# Sequence changes in a minibinder for a chemotaxis protein

The target is a chemotaxis protein from Oscillatoriales, and the sequence shown may be one domain of it.

Target sequence: MPARSHQFTITALGAAALVIGCTNAKVSQCHKLIQGINHGVQAIADVELNRSTTALQIGTALDTTTKKLEKLPLKDEKLQAFRRRFVIVFTALSQAFSEIGEAMSLVEIAQPNQAGITTTHTAKTKVETTSKSIKKISKDADKLAAEINTYCQFSQD

The binder is a 94-residue minibinder.

Starting design: MRKKKTPEELKEYFEANENNEDIEYDKDDLMLYFVVMLEEVAEELEEDAEEEEEDEEDDEEDEDDVGYLSRNFGRRALKIAILILRAAIRNLRR

A model of the two together, with the target as the first chain:
């Protein structure tokens, strides 16, 4: 309920009805989805990247963003589908960052023997596989962002 | 301590001794070997991030966090991953 900060929403509702129209309902939902995604990206960018807990903090920020996106009151079916796809993107990124952190932990506790070499090679494989996942996620996310931007332009380009 | 291996020597050493049950080594060398691998991954990701993308296009119409998603969102996610790897490399040097 605090989303109605009472200043412009209340006044704009009385002003011209251009926000109230049926196309404005989709525009409002588009803005909410886009804001939710951009705030998630900003929260990730705000994490201090030179700390040992960086991967965990980014994962937490992504999980928080996912939960906020799922709560958005989207009725538009395409926006719901876009939300699902972005939730997949953020979840996959969260898992990828967690896997990088886990790989580092494996090497940090590796024993100074053959088993330690095996553990380090396992960590290497995990980082390599995760890197390929991040590259794919990156491309998927750019395509998805473009699709959302196009859809949310409506007919007023 | 005075036997600091180069990146190439670290790779050769640990790859040649993968099945050596009697191997003994300095754990700092194992950590440096892993750092070398992380640096290679980060460099590959940096090359991907340098693919040209037009990421200045939505500056005219509105603020990115209100009206449009940045067209470089995925590229920003990739840059964040690179920064995490670089931070991990720095932490492992401790």
């Amino acid at each position: 309920m605090p989303a109605r900060s009472h200043q412009f929403t209340i006044t704009a509702l009385g002003a011209a009805a251009l926000v109230i129209g049926c196309t404005n309902a989709k525009v409002s939902q588009c803005h909410k989805l886009i804001q939710g995604i951009n705030h998630g990206v900003q929260a990730i960018a705000d994490v201090e990247l030179n700390r040992s807990t960086t991967a965990l903090q980014i994962g937490t920020a992504l999980d928080t963003t996912t939960k906020k996106l799922e709560k958005l009151p989207l009725k538009d079916e395409k926006l719901q589908a876009f939300r699902r796809r972005f939730v997949i993107v953020f979840t996959a990124l969260s898992q990828a960052f967690s896997e990088i952190g886990e790989a580092m932990s494996l090497v940090e506790i590796a024993q100074p023997n053959q088993a330690g070499i095996t553990t380090t090679h396992t960590a290497k494989t995990k980082v390599e596989t995760t890197s390929k996942s991040i590259k794919k996620i990156s491309k998927d996310a750019d395509k998805l962002a473009a699709e959302i931007n196009t859809y949310c332009q409506f007919s007023q380009d | 301590m005075r036997k600091k291996k180069t990146p190439e020597e670290l790779k050769e050493y640990f790859e040649a001794n993968e099945n050596n049950e009697d191997i003994e080594y300095d754990k700092d060398d194992l950590m440096l070997y892993f750092v070398v691998m992380l640096e290679e991954v980060a460099e590959e990701l940096e090359e991907d991030a340098e693919e040209e993308e037009e990421d200045e296009e939505d500056d005219e119409e509105d603020e990115d966090d209100v009206g449009y998603l940045s067209r470089n969102f995925g590229r920003r996610a990739l840059k964040i991953a690179i920064l995490i790897l670089r931070a991990a490399i720095r932490n492992l040097r401790r």

Everything described here, structures and outcomes alike, is expected from a structure prediction model rather than measured, and real binding may differ.

In the predicted pose, the starting design lies against a largely helical surface of the target. Three parts of the binder make most of the contact. The loop around Y25 and the first half of helix 2 cover the target's loop at A110 to N113 and the helix that follows it, with L30, Y33 and F34 facing G116, I117, T120 and H121. Helix 3 lays a greasy face, including F73, A81 and I84, along target residues such as V41, F86, F90 and F97. Between these helices, the loop at Y68 and L69 reaches target I34, N38 and N149. Charged residues mark the rim, where binder D48 pairs with target K135. Each design below is compared with the parent sequence, the best design found up to that point.

## 1. N20->Q, Y68->L and N91->D

Three swaps are made together. N20, in a loop, only grazes target Q114. Y68, in the loop before helix 3, makes a backbone hydrogen bond to target N38 and rests its side chain on N149. N91, near the end of helix 3, lies against target R51.

The model suggests that these swaps leave affinity for the target about where it was, so the parent sequence stands. Q20 still only grazes Q114, and L68 keeps both contacts of the tyrosine. D91 sits loosely near R51 and S52, without a steady salt bridge. The unchanged result at Y68 is understandable if the backbone does much of the work there, since a swap of side chain leaves that bond in place.

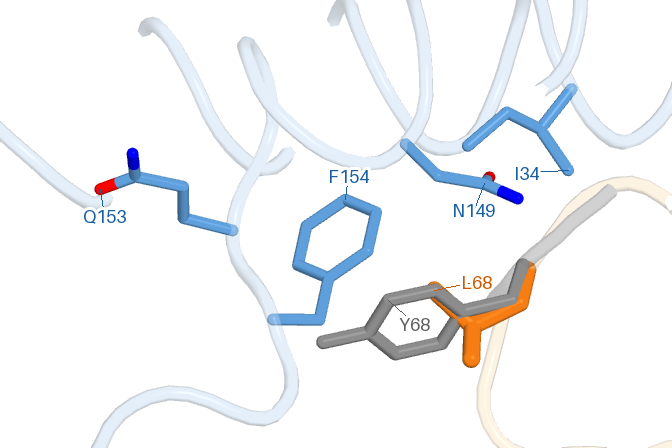
Close-up of Y68->L, with the old side chain in gray, the new one in orange and target residues I34, N149, Q153 and F154 in blue. In every panel, a dashed line is a polar contact in that particular model; the text counts only contacts that most of the models share.

## 2. E24->A, K27->R and L38->V

E24 is a loop residue with a glancing contact to target P112. K27, on helix 2, uses its side chain to hydrogen-bond the backbone of target E108 and A110. L38, further along the same helix, covers target V127.

With E24->A, K27->R and L38->V installed, the binder is predicted to prove an equivalent binder, and the parent sequence is retained. A24 has no lasting contact, R27 keeps both hydrogen bonds, and V38 leans on target M104 instead of V127. Arginine and lysine are both long and positively charged, which probably explains why either serves at position 27.

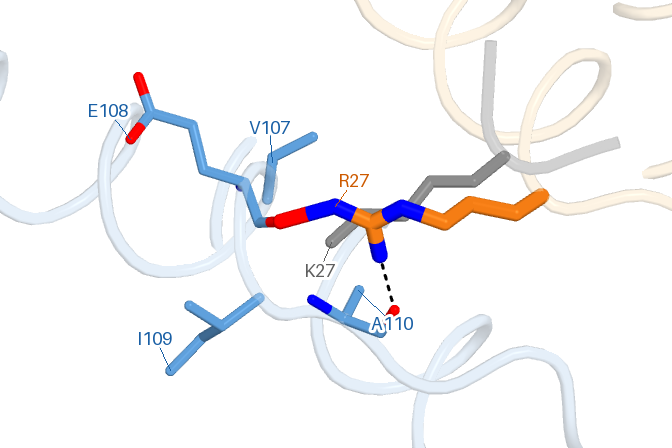
Close-up of K27->R, with target residues V107, E108, I109 and A110.

## 3. Y25->L

This single swap falls in the loop before helix 2, where Y25 lies over target P112, N113 and I117.

According to the prediction, Y25->L makes the binder better at holding the target, and L25 enters the parent sequence. The leucine covers the same three residues, and the loop now also forms a backbone-to-backbone hydrogen bond with P112. A likely reason is that a wholly nonpolar side chain suits the surface of P112 and I117 better than one carrying a hydroxyl.

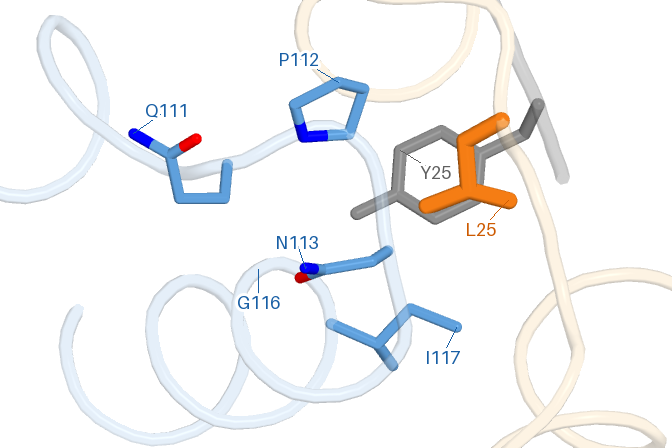
Close-up of Y25->L, with target residues Q111, P112, N113, G116 and I117.

## 4. L30->K, E61->W and R75->L

L30 sits on helix 2 against target G116, I117 and T120. E61, in a loop, has no steady contact with the target. R75, on helix 3, makes a backbone hydrogen bond to target D142.

Predicted binding affinity following the three swaps turns out lower, so none is carried forward. K30 turns to target A110 and P112, gaining a hydrogen bond to the backbone of A110 but giving up G116, I117 and T120. W61 still touches nothing steadily, and L75 only brushes S138 and D142. Nearby, L25 and I23 lose their hold on N113. Placing a charged side chain where a greasy one met I117 may be part of the cost, though the lost bond at position 75 could matter as well.

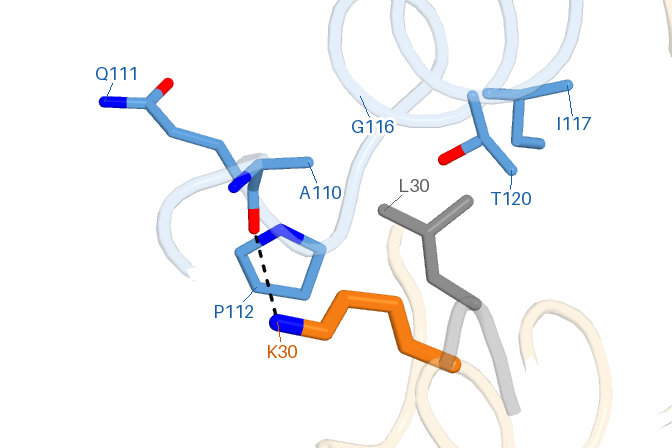
Close-up of L30->K, with target residues A110, Q111, P112, G116, I117 and T120.

## 5. L69->A, R71->E and N91->K

L69, in the loop before helix 3, packs against target I34, I37, A145 and I148, and its backbone bonds to N149. R71, two residues on, has only loose contact with target D142 and N149. N91 hovers near target N50, R51 and S52.

The model suggests that this trio leaves affinity for the target higher than before, and all three swaps join the parent sequence. A69 gives up I37 and I148 but keeps I34, A145 and the backbone bond. E71 settles on target A145 and A146 and hydrogen-bonds N149, while K91 merely grazes S52. The firmer contacts of E71 are a plausible source of the gain, but the swaps are not separated here.

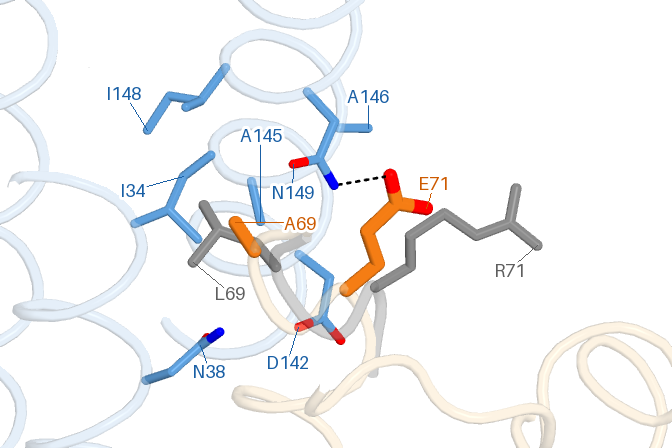
Close-up of L69->A and R71->E, with target residues I34, N38, D142, A145, A146, I148 and N149.

## 6. Y68->N

Y68 still makes its backbone hydrogen bond to target N38 and lies against N149. Here it is swapped alone.

With Y68->N installed, the binder should prove an equivalent binder, and the parent sequence keeps its tyrosine. N68 preserves both contacts. Even a small polar side chain is tolerated, which fits the idea that the backbone bond matters more here than the side chain.

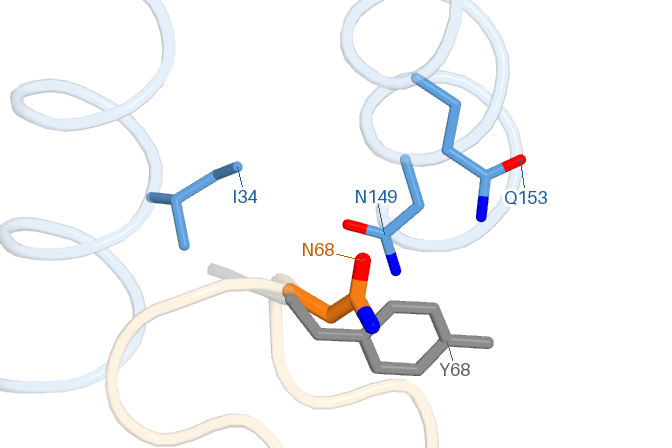
Close-up of Y68->N, with target residues I34, N149 and Q153.

## 7. E56->P

E56 lies toward the far end of helix 2, where its negative charge comes near that of target D142.

According to the prediction, E56->P makes the binder no better or worse at holding the target, and the parent sequence is unchanged. P56 has no steady contact. Removing a like charge might be expected to help, but this pair is perhaps too peripheral to count for much.

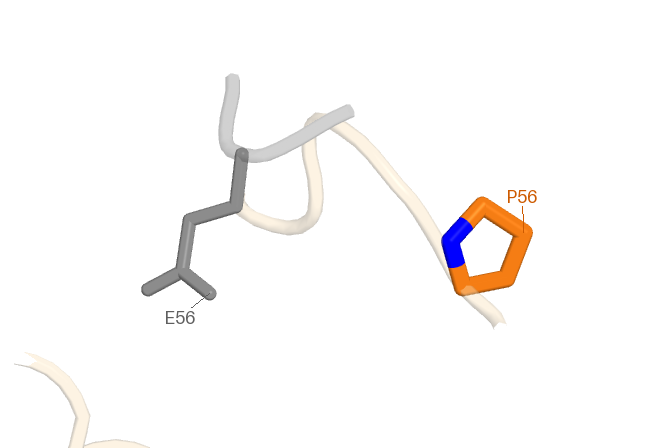
Close-up of E56->P, with the old binder laid onto the new pose and no target residue close enough to be drawn.

## 8. E56->N, F73->A and L85->Y

E56 again sits near target D142. F73, on helix 3, fills a greasy pocket of target V41, I44, F90, L93 and A141, and its backbone bonds to D142. L85, further along helix 3, loosely touches target I100, M104, V127 and S131.

Predicted binding affinity following these swaps turns out roughly unchanged, and the parent sequence stays. N56 has no steady contact. A73 keeps its backbone bond but packs only on V41, whereas Y85 now packs on I100, M104 and V127 and hydrogen-bonds S131. The larger tyrosine may make up for what the small alanine gives away, although the combination cannot show this.

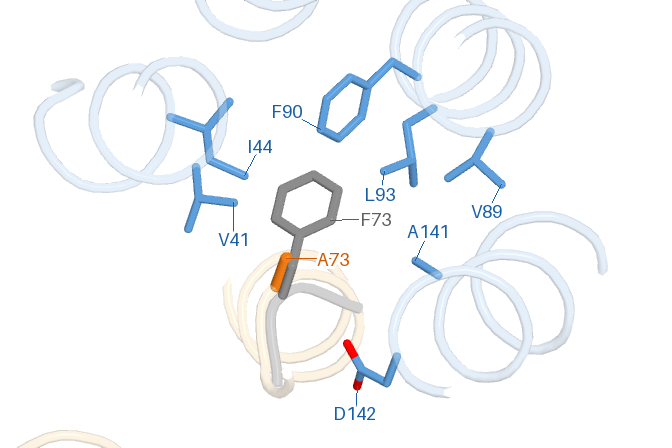
Close-up of F73->A, with target residues V41, I44, V89, F90, L93, A141 and D142.

## 9. N20->Y, E52->Y and N72->H

N20 grazes target Q114, E52 on helix 2 grazes target K139, and N72, in the loop before helix 3, grazes target D142.

The model suggests that these swaps leave affinity for the target much as it was, so they are not kept. The contacts nonetheless shift. Y20 packs on Q114 and I117, and its backbone bonds to Q114. Y52 packs on K139 and D142 and hydrogen-bonds both D142 and the backbone of S138. H72 changes little. Meanwhile, L25 loses its backbone bond to P112, and I23 loses N113 and Q114. Gains and losses may simply cancel.

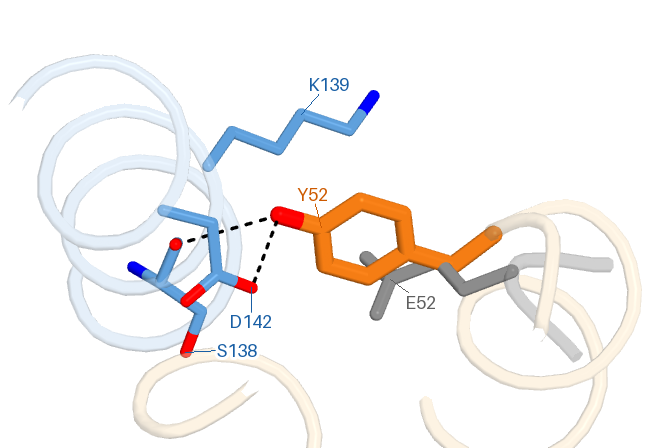
Close-up of E52->Y, with target residues S138, K139 and D142.

## 10. L25->Y, L45->I and R75->K

L25 covers target P112, N113 and I117 and shares a backbone bond with P112. L45, on helix 2, rests on target S131. R75 makes its backbone bond to target D142.

With these three swaps installed, the binder is predicted to prove an inferior binder, and the parent sequence is kept. Yet Y25, I45 and K75 all retain the listed contacts of the residues they replace, so the contacts explain little. The result does agree with the earlier preference for leucine over tyrosine at position 25, where the polar hydroxyl may be a poor fit, but the other two swaps could contribute.

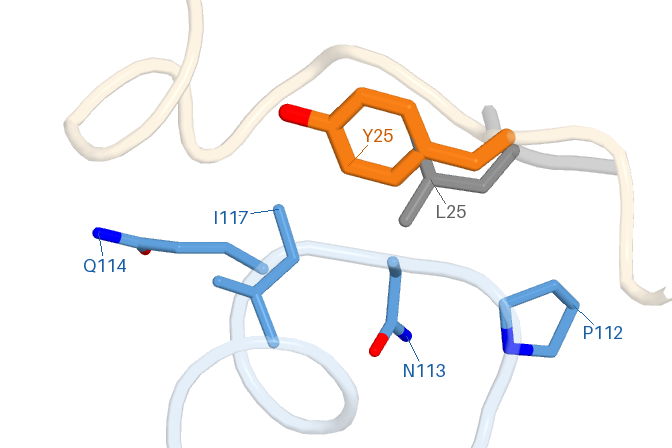
Close-up of L25->Y, with target residues P112, N113, Q114 and I117.

## 11. E56->D

E56, close to target D142 on the outer part of helix 2, is swapped alone for its shorter relative.

According to the prediction, E56->D makes the binder no better or worse at holding the target, and the glutamate stays. D56 makes no steady contact. The charge is the same and the side chain shorter, so little change is to be expected at such a marginal position.

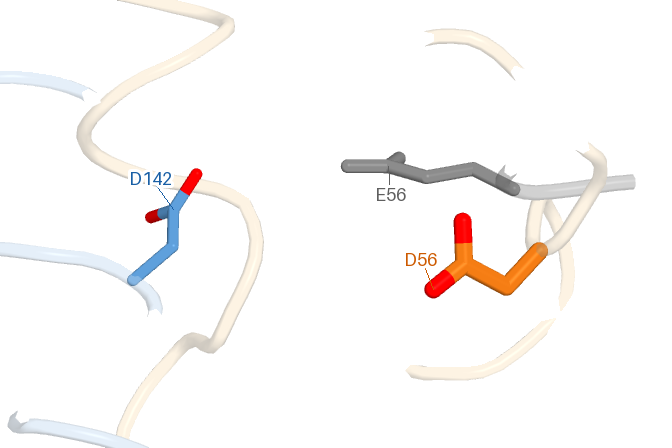
Close-up of E56->D, with target residue D142.

## 12. N20->Q, A77->V and K91->R

N20 brushes target Q114. A77, on the buried face of helix 3, lightly touches target I44, L93, F97 and S138. K91 grazes target S52.

Predicted binding affinity following this set of swaps turns out about the same, and the parent sequence is not altered. Q20 still brushes Q114, V77 packs on L93 and F97, and R91 rests on S52 and forms a salt bridge with target E108. Against this, L25 loses its packing on P112 and N113 and its backbone bond to P112. Those losses may offset the new contacts.

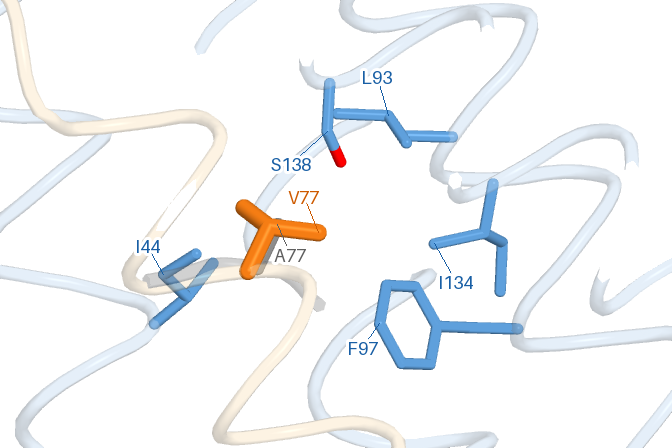
Close-up of A77->V, with target residues I44, L93, F97, I134 and S138.

## 13. G74->T

G74, in the first turns of helix 3, has no side chain to offer, but its backbone hydrogen-bonds target S138 and D142.

The model suggests that G74->T leaves affinity for the target higher than before, and T74 joins the parent sequence. The threonine packs on target S138 and K139, and its side chain hydrogen-bonds their backbone as well as D142. The backbone bond to D142 survives. Since this is the only swap, the gain belongs to it, probably because a small polar side chain adds hydrogen bonds where glycine has none to give.

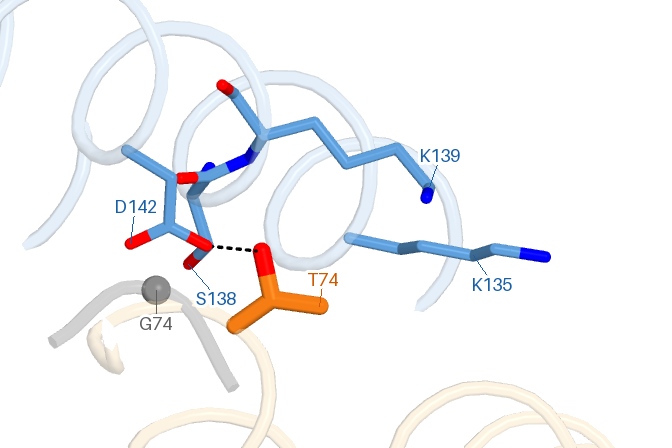
Close-up of G74->T, with target residues K135, S138, K139 and D142.

## 14. E21->T, V66->A and E71->L

E21, in a loop, skims target Q114, and V66, in another loop, skims target I34. E71 packs on target A145 and A146 and hydrogen-bonds N149.

With these swaps installed, the binder is expected to prove an inferior binder, and the parent sequence is left as it is. T21 still skims Q114, and A66 drifts to target H31. L71 stays on the two alanines but loses the hydrogen bond to N149. That loss is a reasonable explanation, since leucine's side chain cannot form such a bond, though the other swaps may play a part.

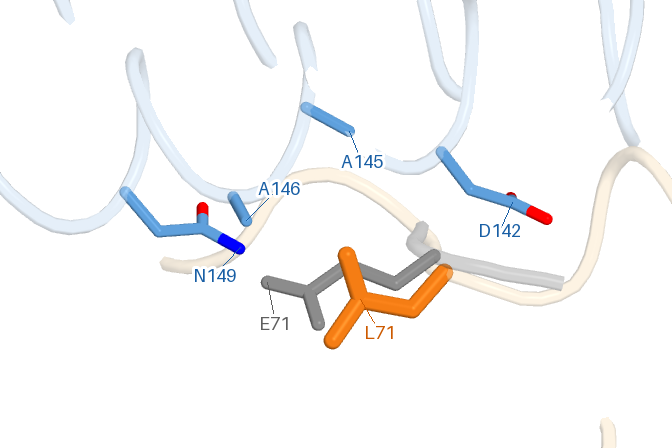
Close-up of E71->L, with target residues D142, A145, A146 and N149.

## 15. Y68->N

The swap at Y68 is made again, now in a parent sequence that contains T74. The tyrosine still has its backbone bond to target N38 and its contact with N149.

According to the prediction, Y68->N makes the binder no better or worse at holding the target, and Y68 remains. N68 again keeps both contacts, which is consistent with a position where the side chain matters little.

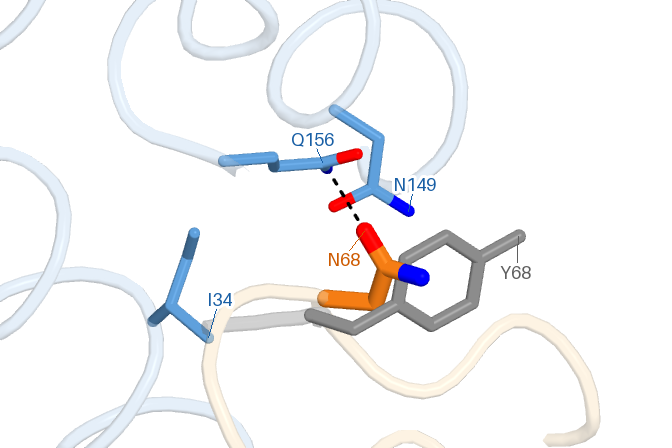
Close-up of Y68->N, with target residues I34, N149 and Q156.

## 16. L25->V, F34->V and L85->F

L25 covers target P112, N113 and I117 and bonds to P112 through its backbone. F34, on helix 2, packs on target V107, T120, A123 and K124. L85, on helix 3, packs on target M104 and V127.

Predicted binding affinity following these swaps turns out lower, and the parent sequence stands. V25 keeps its packing but loses the backbone bond. V34 reaches only V107, and F85 exchanges M104 for I100. Elsewhere, K27 loses its bond to A110. Valine is much smaller than phenylalanine, so the uncovered surface at position 34 is a probable cause, but not an isolated one.

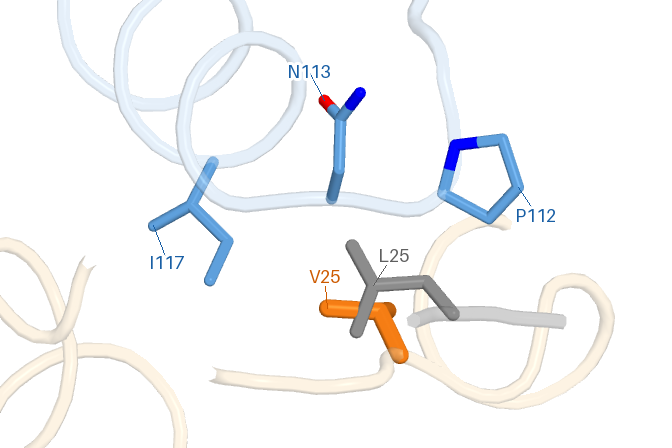
Close-up of L25->V, with target residues P112, N113 and I117.

## The resulting design

The best design overall is the one formed by G74->T. It differs from the starting design by Y25->L, L69->A, R71->E, N91->K and G74->T, and is predicted to be far better than that start, with a confidently modelled interface.

Final design: MRKKKTPEELKEYFEANENNEDIELDKDDLMLYFVVMLEEVAEELEEDAEEEEEDEEDDEEDEDDVGYASENFTRRALKIAILILRAAIRKLRR

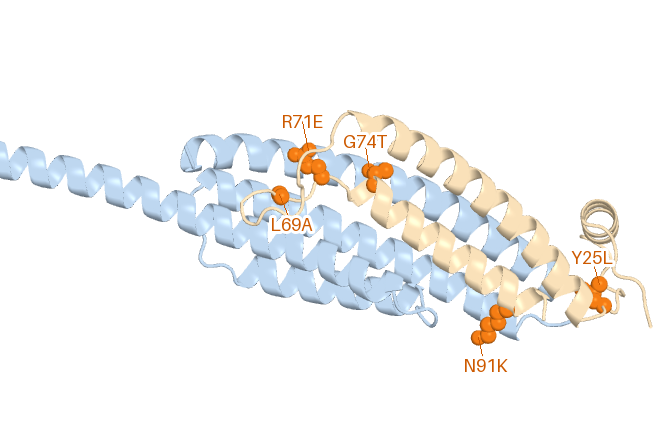
The whole final complex, with the target in pale blue, the binder in pale orange and the side chains that differ from the start as orange spheres.

## What this target wants from a binder

The predictions favor a binder that meets the target's loop at A110 to N113 and the start of the next helix with nonpolar side chains. Position 25 has the clearest preference: leucine does better than tyrosine when swapped alone, and the reverse swap, made in company, does worse. Valine there also appears in a weaker design, but alongside other changes. Leucine at 30 and phenylalanine at 34 look worth keeping over I117, T120 and their neighbors. Lysine at 30 and valine at 34 each belong to weaker combinations, so the case is suggestive rather than settled. At position 27, a long, positively charged side chain suits the exposed backbone of E108 and A110, and lysine and arginine seem interchangeable.

At the other end of the site, the target offers hydrogen-bonding partners. Threonine at 74 is the best-supported choice, reaching S138, K139 and D142. Glutamate at 71 is attractive for its bond to N149: it arrives in a better combination, and leucine in its place belongs to a worse one. Alanine at 69 comes with the same favorable set, so its own value is unknown.

Other positions are forgiving. Position 68 accepts tyrosine, leucine or asparagine while its backbone holds N38, and position 56 accepts several quite different residues. On helix 3, the greasy contacts of F73 look useful, yet a combination containing alanine there shows no predicted loss, so its importance is open.

What to avoid, on this evidence, is putting charge over I117, shrinking the large side chain that covers T120 and K124, or giving up the hydrogen bond to N149. New contacts at the rim are no guarantee of improvement, especially if the loop around L25 loosens in exchange.